# Substitutions in a minibinder against glutamine synthetase and cystathionine beta-lyase binding protein

The target is glutamine synthetase and cystathionine beta-lyase binding protein.

Target sequence: MSKYLILFRFTQKGIEHIKEAPARVEAAKQLFRDMNAKVEEFYALMGRYDTVFIADAPDDETIIKAVAALCSLGNVQAETIRAFTEEEFRNLVEALP

Starting binder sequence: SNLSPLAEAFAPMFNAAAKGDREAAKTMAILMNGGADSEEEYERNVEKRVRQVAREIGASEEEFEKVLSLLKELIREAYEEQ

Backbone model:
């Protein structure tokens, strides 16, 4: 399992229907589970992004497909970032020549 | 796989809904609303997405009709509670 940050911005459609966003978030978590991924944390954000999923998935293809499916529904745009834990980062640095 | 990301993501929910799973159908309805401003628009938006999924996964007409019927029922219920 690998860790990903998925940074979302609401589209105009997503903003117009903001009251339904909490239900859409719970439904999106189920879509991830059905694809063998898991949203570990959700945050609403201030600034250039509106929300974030911190998620685990078995590989890059899984997360790309799940995010593409969500974005195709028209409420959000996403930027997907492969993340490494502090321990993973430490191990990677220690393996450098 | 040969499925679009949309069809691949929704195939489990579609199949569960075809067997009468109301929670799966509710999740589909929430995600497939499409920013609808009326019950009729909601039904049209959902039918379009469900038909796409059904076509791509090779669902029978009977399975499509079962899923769509359940979704329409849930949509009607949502509007009755407003």
């Amino acid at each position: 399992m690998s860790k990903y940050l998925i940074l979302f911005r609401f589209t105009q459609k997503g903003i117009e229907h903001i009251k339904e966003a909490p239900a859409r978030v719970e439904a999106a978590k189920q879509l991830f589970r059905d694809m063998n991924a898991k949203v570990e944390e959700f945050y609403a954000l201030m600034g250039r992004y509106d929300t974030v999923f911190i998620a685990d998935a078995p590989d890059d293809e899984t997360i790309i497909k799940a995010v593409a499916a969500l974005c195709s529904l028209g409420n959000v745009q996403a930027e997907t970032i492969r993340a490494f834990t502090e321990e993973e980062f430490r191990n990677l640095v220690e393996a450098l020549p | 796989s040969n499925l679009s990301p949309l069809a691949e993501a929704f195939a489990p929910m579609f199949n569960a809904a075809a067997k009468g799973d109301r929670e799966a159908a509710k999740t589909m309805a929430i995600l497939m609303n499409g920013g609808a401003d009326s019950e009729e628009e909601y039904e049209r938006n959902v039918e379009k997405r469900v038909r796409q999924v059904a076509r791509e996964i090779g669902a029978s007409e009977e399975e499509f009709e079962k899923v769509l019927s359940l979704l329409k029922e849930l949509i009607r219920e949502a509007y009755e509670e407003q």

All structures and binding outcomes here are computed, and would need experiments to confirm them.

## 1. A9K+M13F

Does the A9K+M13F variant retain, exceed or fall short of the starting design's predicted binding?

It falls far short. Binder A9 and M13, in helix 1, originally rest against target L31. The variant docks differently, with K9 against target I18 and K19, and F13 lacking a consistent partner. A long, charged lysine probably suits the nonpolar patch poorly, though the bulky phenylalanine may also contribute.

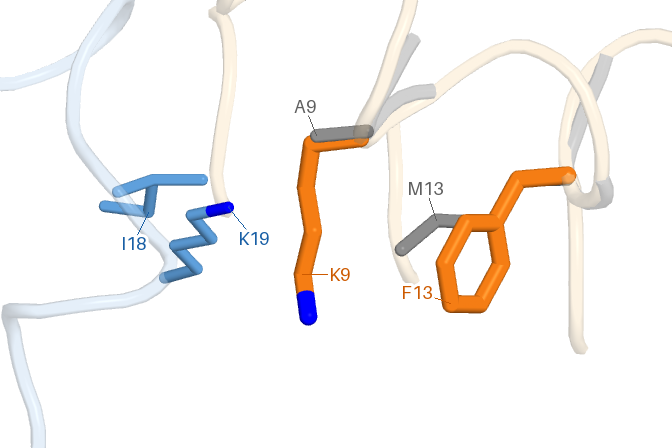
A9K+M13F with the old binder laid onto the new pose, showing old side chains in gray, new ones in orange and target I18 and K19 in blue. In every panel, a dashed line is a polar contact in that particular model; the text follows the consensus of the predictions, so the two can differ.

## 2. G34M+A36G

What is the predicted consequence of G34M+A36G for binding?

Greatly reduced binding. In the binder's loop, G34 grazes target K13, while A36 has no regular contact. The variant cannot be placed reliably on the target. Glycine permits backbone angles that other residues resist, so removing one and adding another may reshape the loop.

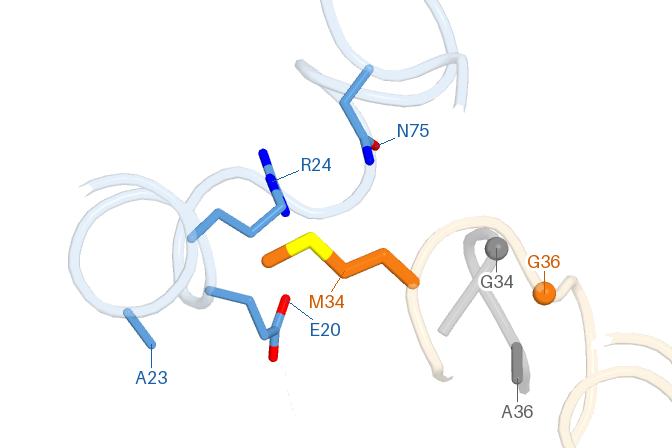
G34M+A36G laid onto the earlier design's pose, with target E20, A23, R24 and N75.

## 3. A9M+F10N

Is A9M+F10N predicted to be a better binder, a worse binder or equivalent?

A far worse binder. In helix 1, binder A9 meets target L31, and F10 spans target L31 and L73. No dependable arrangement emerges after substitution. Polar asparagine is probably a poor replacement for an aromatic ring against leucines, and methionine may crowd the space that alanine fits.

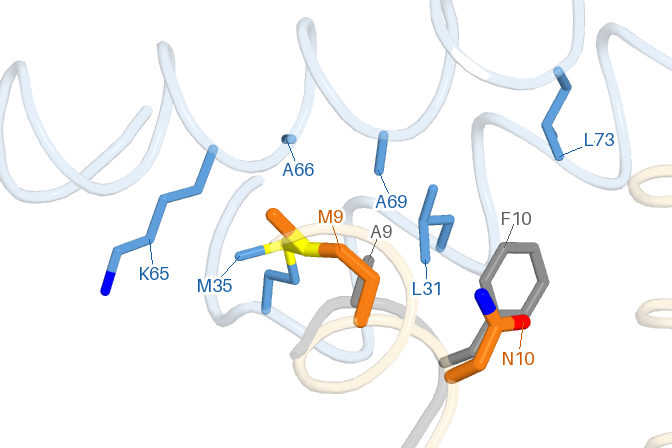
A9M+F10N with target L31, M35, K65, A66, A69 and L73.

## 4. L6Y+L31M

Would you expect L6Y+L31M to loosen this binder's hold on the target?

Yes, the predicted hold loosens sharply. Binder L6 in helix 1 touches target L73, and binder L31 in helix 2 lies against target A27, L31 and L73. The variant's placement is uncertain. Either the larger tyrosine or the more flexible methionine could disturb this cluster of leucines.

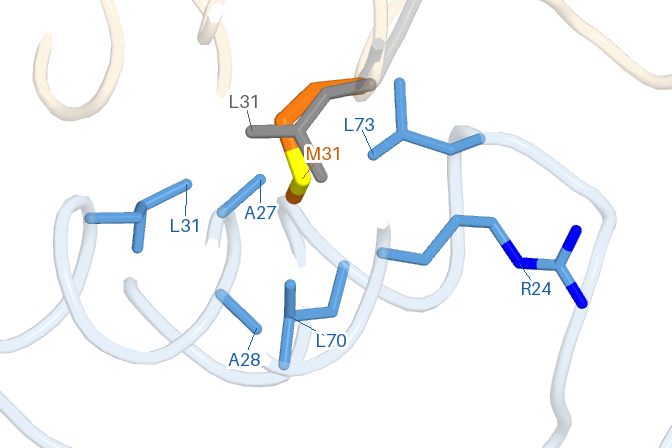
Binder L31M with target R24, A27, A28, L31, L70 and L73.

## 5. P5W+I30W

Would one anticipate P5W+I30W binding less well than the starting design, still the best design so far?

Yes, much weaker binding is predicted. Binder P5 in helix 1 sits against target A68, and binder I30 in helix 2 covers target A23, R24 and A27. With the tryptophans, no convincing complex forms. Target alanines allow a helix to approach closely, so large rings may hold the surfaces apart.

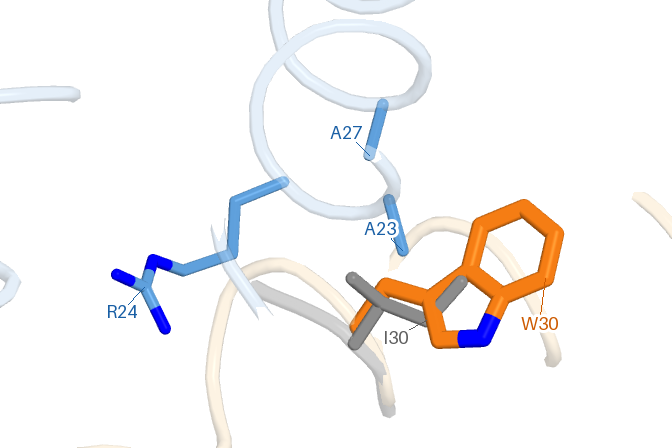
I30W with target A23, R24 and A27.

## 6. L6H+R49T

Which direction does predicted affinity move with L6H+R49T?

Steeply downward. Binder L6 contacts target L73, while R49 in binder helix 3 hydrogen-bonds to the backbone of target S72. The variant's docking is too uncertain to assign contacts. Threonine probably lacks the reach for that bond, and histidine is a more polar partner for leucine.

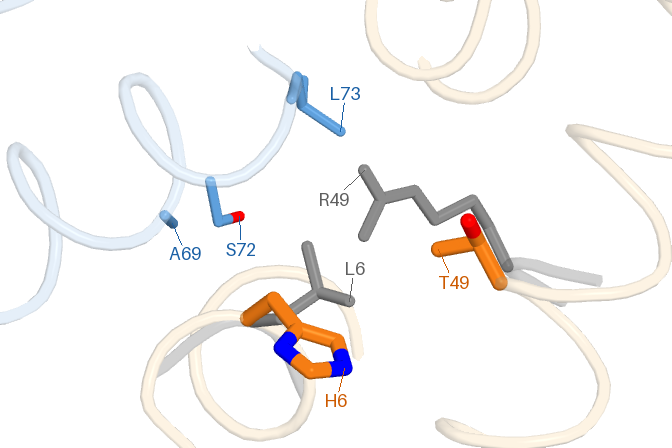
L6H+R49T with target A69, S72 and L73.

## 7. T27L+D37Q

Does T27L+D37Q retain, exceed or fall short of the predicted binding of the best design so far?

It roughly retains it. In binder helix 2, L27 meets target A27 and Q30 as threonine does. In the loop, Q37 brushes target H17 as aspartate does. Binder M13 adds contact with target Q30, without evident benefit. The pair appears tolerated, but is not carried forward.

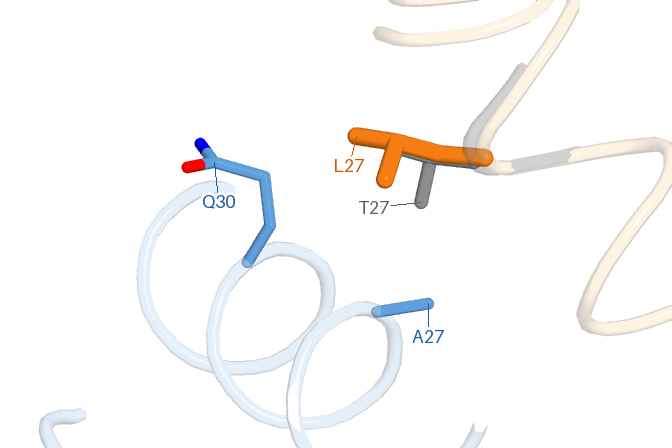
T27L with target A27 and Q30.

## 8. K26R+S38D

How would you summarise the effect of K26R+S38D on binding?

Enhanced binding is predicted, and this variant becomes the best design so far. Neither binder position 26 in helix 2 nor position 38 in the loop touches the target consistently, before or after. Their contacts do not explain the gain, and neither substitution can be credited alone.

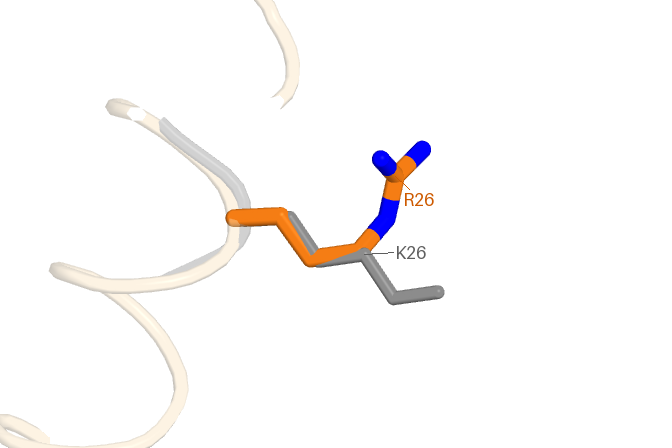
K26R, with no target residue close enough to be drawn.

## 9. D37H+R49M

Does adding D37H+R49M to the K26R+S38D design give a better, worse or equivalent binder?

A much worse binder, by prediction. Binder D37 only skims target H17, but R49 in this background lies against target L73 and hydrogen-bonds to its backbone. The variant finds no clear placement. Methionine's side chain cannot donate that bond, a plausible cause, although histidine in the loop may also matter.

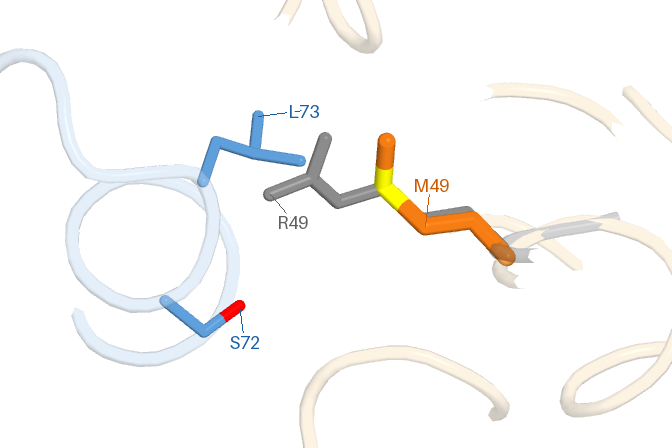
R49M with target S72 and L73.

## 10. T27A+I30T

Would you expect T27A+I30T to loosen the binder's hold?

Yes, the modelled hold loosens greatly. Binder T27 touches target A27 and Q30, while I30 covers target A23, R24 and A27. Afterwards, the binding geometry is unresolved. Both substitutions shrink side chains on the same face of helix 2, probably leaving too little nonpolar surface against the target helix.

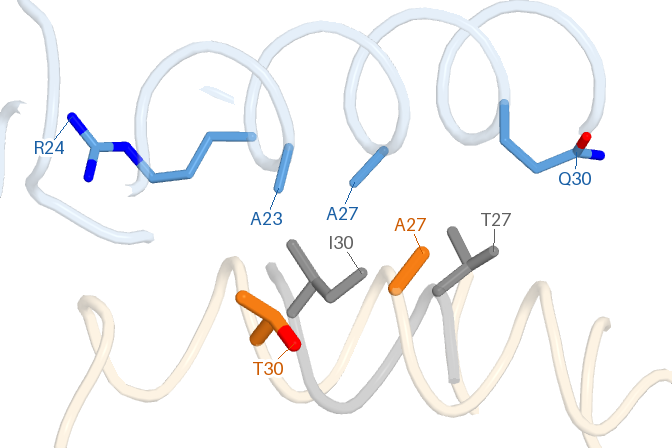
T27A+I30T with target A23, R24, A27 and Q30.

## 11. A9I+P12R

Would one anticipate weaker binding from A9I+P12R than from the best design so far?

Yes, far weaker binding is expected. Binder A9 contacts target L31, and P12 contacts target D34. Arginine could in principle pair with that aspartate, but no trustworthy complex supports the idea. Branched isoleucine may crowd position 9, or losing proline may alter the shape of helix 1.

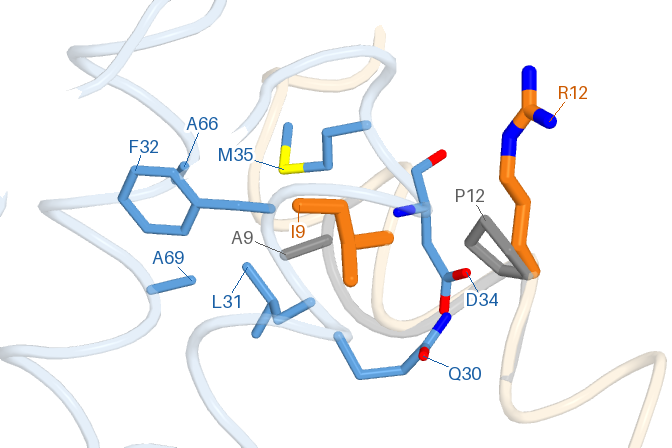
A9I+P12R laid onto the earlier design's pose, with target Q30, L31, F32, D34, M35, A66 and A69.

## 12. L6V+G35D

Which way does computed affinity move with L6V+G35D?

Far downward. Binder D35 keeps the loop's backbone hydrogen bond to target H17. It also gains packing against target K13 and H17, a salt bridge to R24 and a hydrogen bond to N75. Meanwhile, binder V6 grazes target A69 and S72 but loses leucine's light touch on L73, and binder R49 stops packing against L73.

Added contacts therefore need not improve a design. Poorer coverage of target L73, loop strain or the cost of stripping water from aspartate may outweigh them.

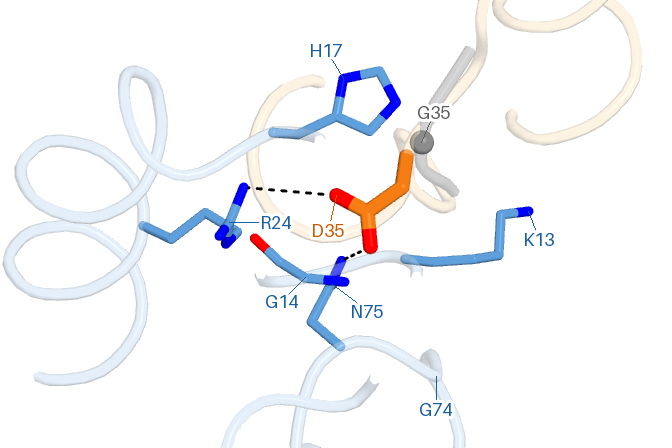
G35D with target K13, G14, H17, R24, G74 and N75.

## 13. P12R+I30M

Does P12R+I30M match, exceed or fall short of the best design so far in predicted binding?

It falls short by a wide margin. Binder P12 rests on target D34, and I30 on target A23, R24 and A27. The variant has no reliable orientation. P12R recurs from variant 11, which casts suspicion on it, but flexible methionine may also fit less snugly than isoleucine.

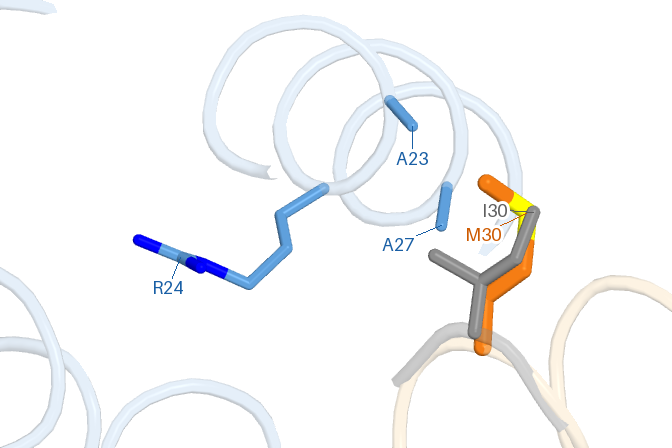
I30M with target A23, R24 and A27.

## 14. T27N+D38S

What is the binding consequence of T27N+D38S?

Predicted binding is enhanced, making this the best design so far, with K26R kept and position 38 restored to serine. Binder N27 keeps contact with target A27 but gives up Q30. Binder L31 gains target A28 and loses target L73, while position 38 still has no consistent partner.

Helix 2 may settle a little differently against the target. The contacts do not clearly explain the improvement, however, and the two substitutions are not tested separately.

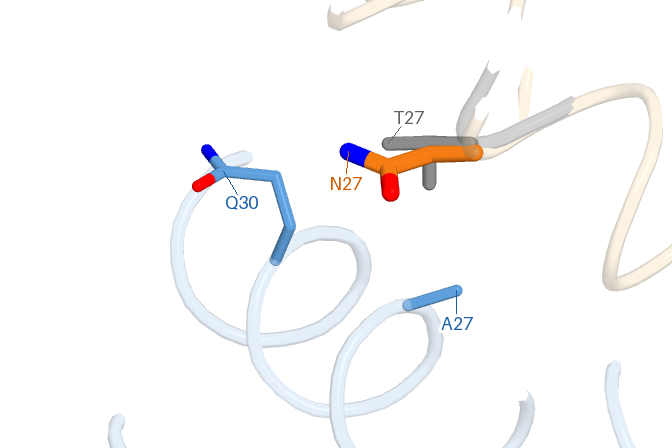
T27N with target A27 and Q30.

## 15. A9G+G34Y

Is the K26R+T27N design a better, worse or equivalent binder with A9G+G34Y added?

A far worse binder is predicted. Binder A9's packing against target L31 gives way to G9's faint contact with target L31, M35 and A69. Binder Y34 presses against target K13, where glycine only brushes K13 and L73.

The backbones of binder I30 and L31 gain hydrogen bonds to target R24, and binder L31 regains target L73. However, binder G35 and D37 lose their hydrogen bonds to target H17, and binder P5 loses target K65. Tyrosine may displace the loop while glycine weakens helix 1's packing.

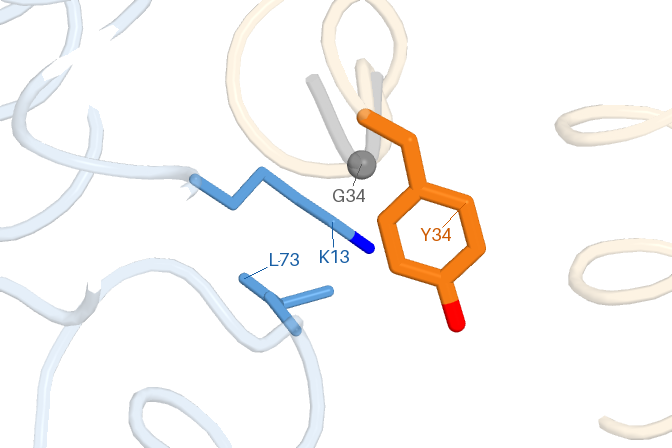
G34Y with target K13 and L73.

## 16. A9G+E23K

Would you expect A9G+E23K to loosen the hold of the best design so far?

Yes, the computed hold is much looser. Binder G9 again trades packing against target L31 for glancing contact with target L31, M35 and A69, though binder L31 regains target L73. Binder position 23, in helix 2, has no lasting contact with either charge. Losing alanine's methyl group and helix-forming tendency is the likelier cause, but an effect of the charge reversal cannot be excluded.

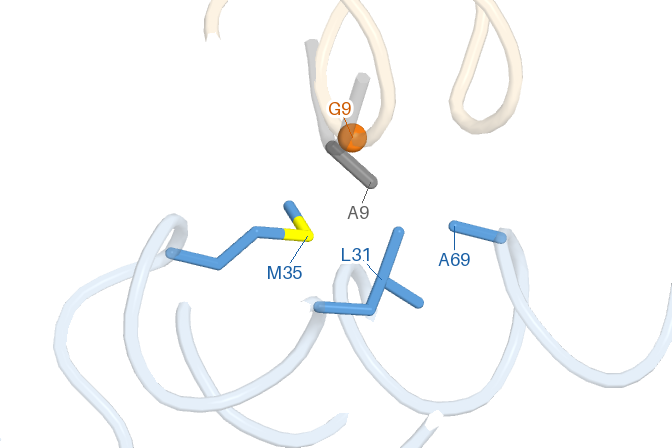
A9G with target L31, M35 and A69.

## The resulting design and what the predictions favor

The best design overall is variant 14, which differs from the start by K26R+T27N. It is predicted to bind far better than the start, and its interface is modelled with confidence.

Final sequence: SNLSPLAEAFAPMFNAAAKGDREAARNMAILMNGGADSEEEYERNVEKRVRQVAREIGASEEEFEKVLSLLKELIREAYEEQ

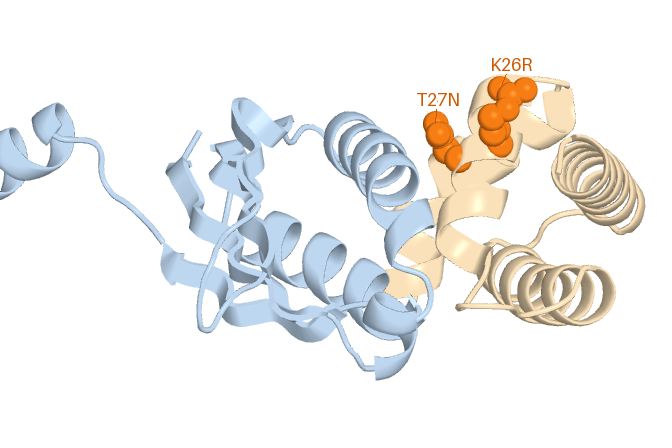
The whole final complex, with the target pale blue, the binder pale orange and the K26R and T27N side chains as orange spheres.

The predictions favor a closely fitted nonpolar face around target A27, L31 and L73. Binder helix 1 supplies small A9, aromatic F10 and hydrophobic M13, while helix 2 supplies branched I30 and L31. Around these, binder P5 meets target K65 and A68, P12 meets target D34, and acidic E8, never varied, forms a salt bridge with target K65.

They also favor keeping binder L6 and the long R49 near target L73, and glycines at loop positions 34 and 35, with binder D37 and the G35 backbone hydrogen-bonding to target H17. The room for change lies at binder positions 26 and 27, where arginine and asparagine together fare best.

Since every variant pairs substitutions, warnings about single positions remain inferences. The predictions argue against enlarging or shrinking binder A9, putting polar or oversized side chains into the nonpolar face, replacing the interface prolines or loop glycines, and shortening binder R49.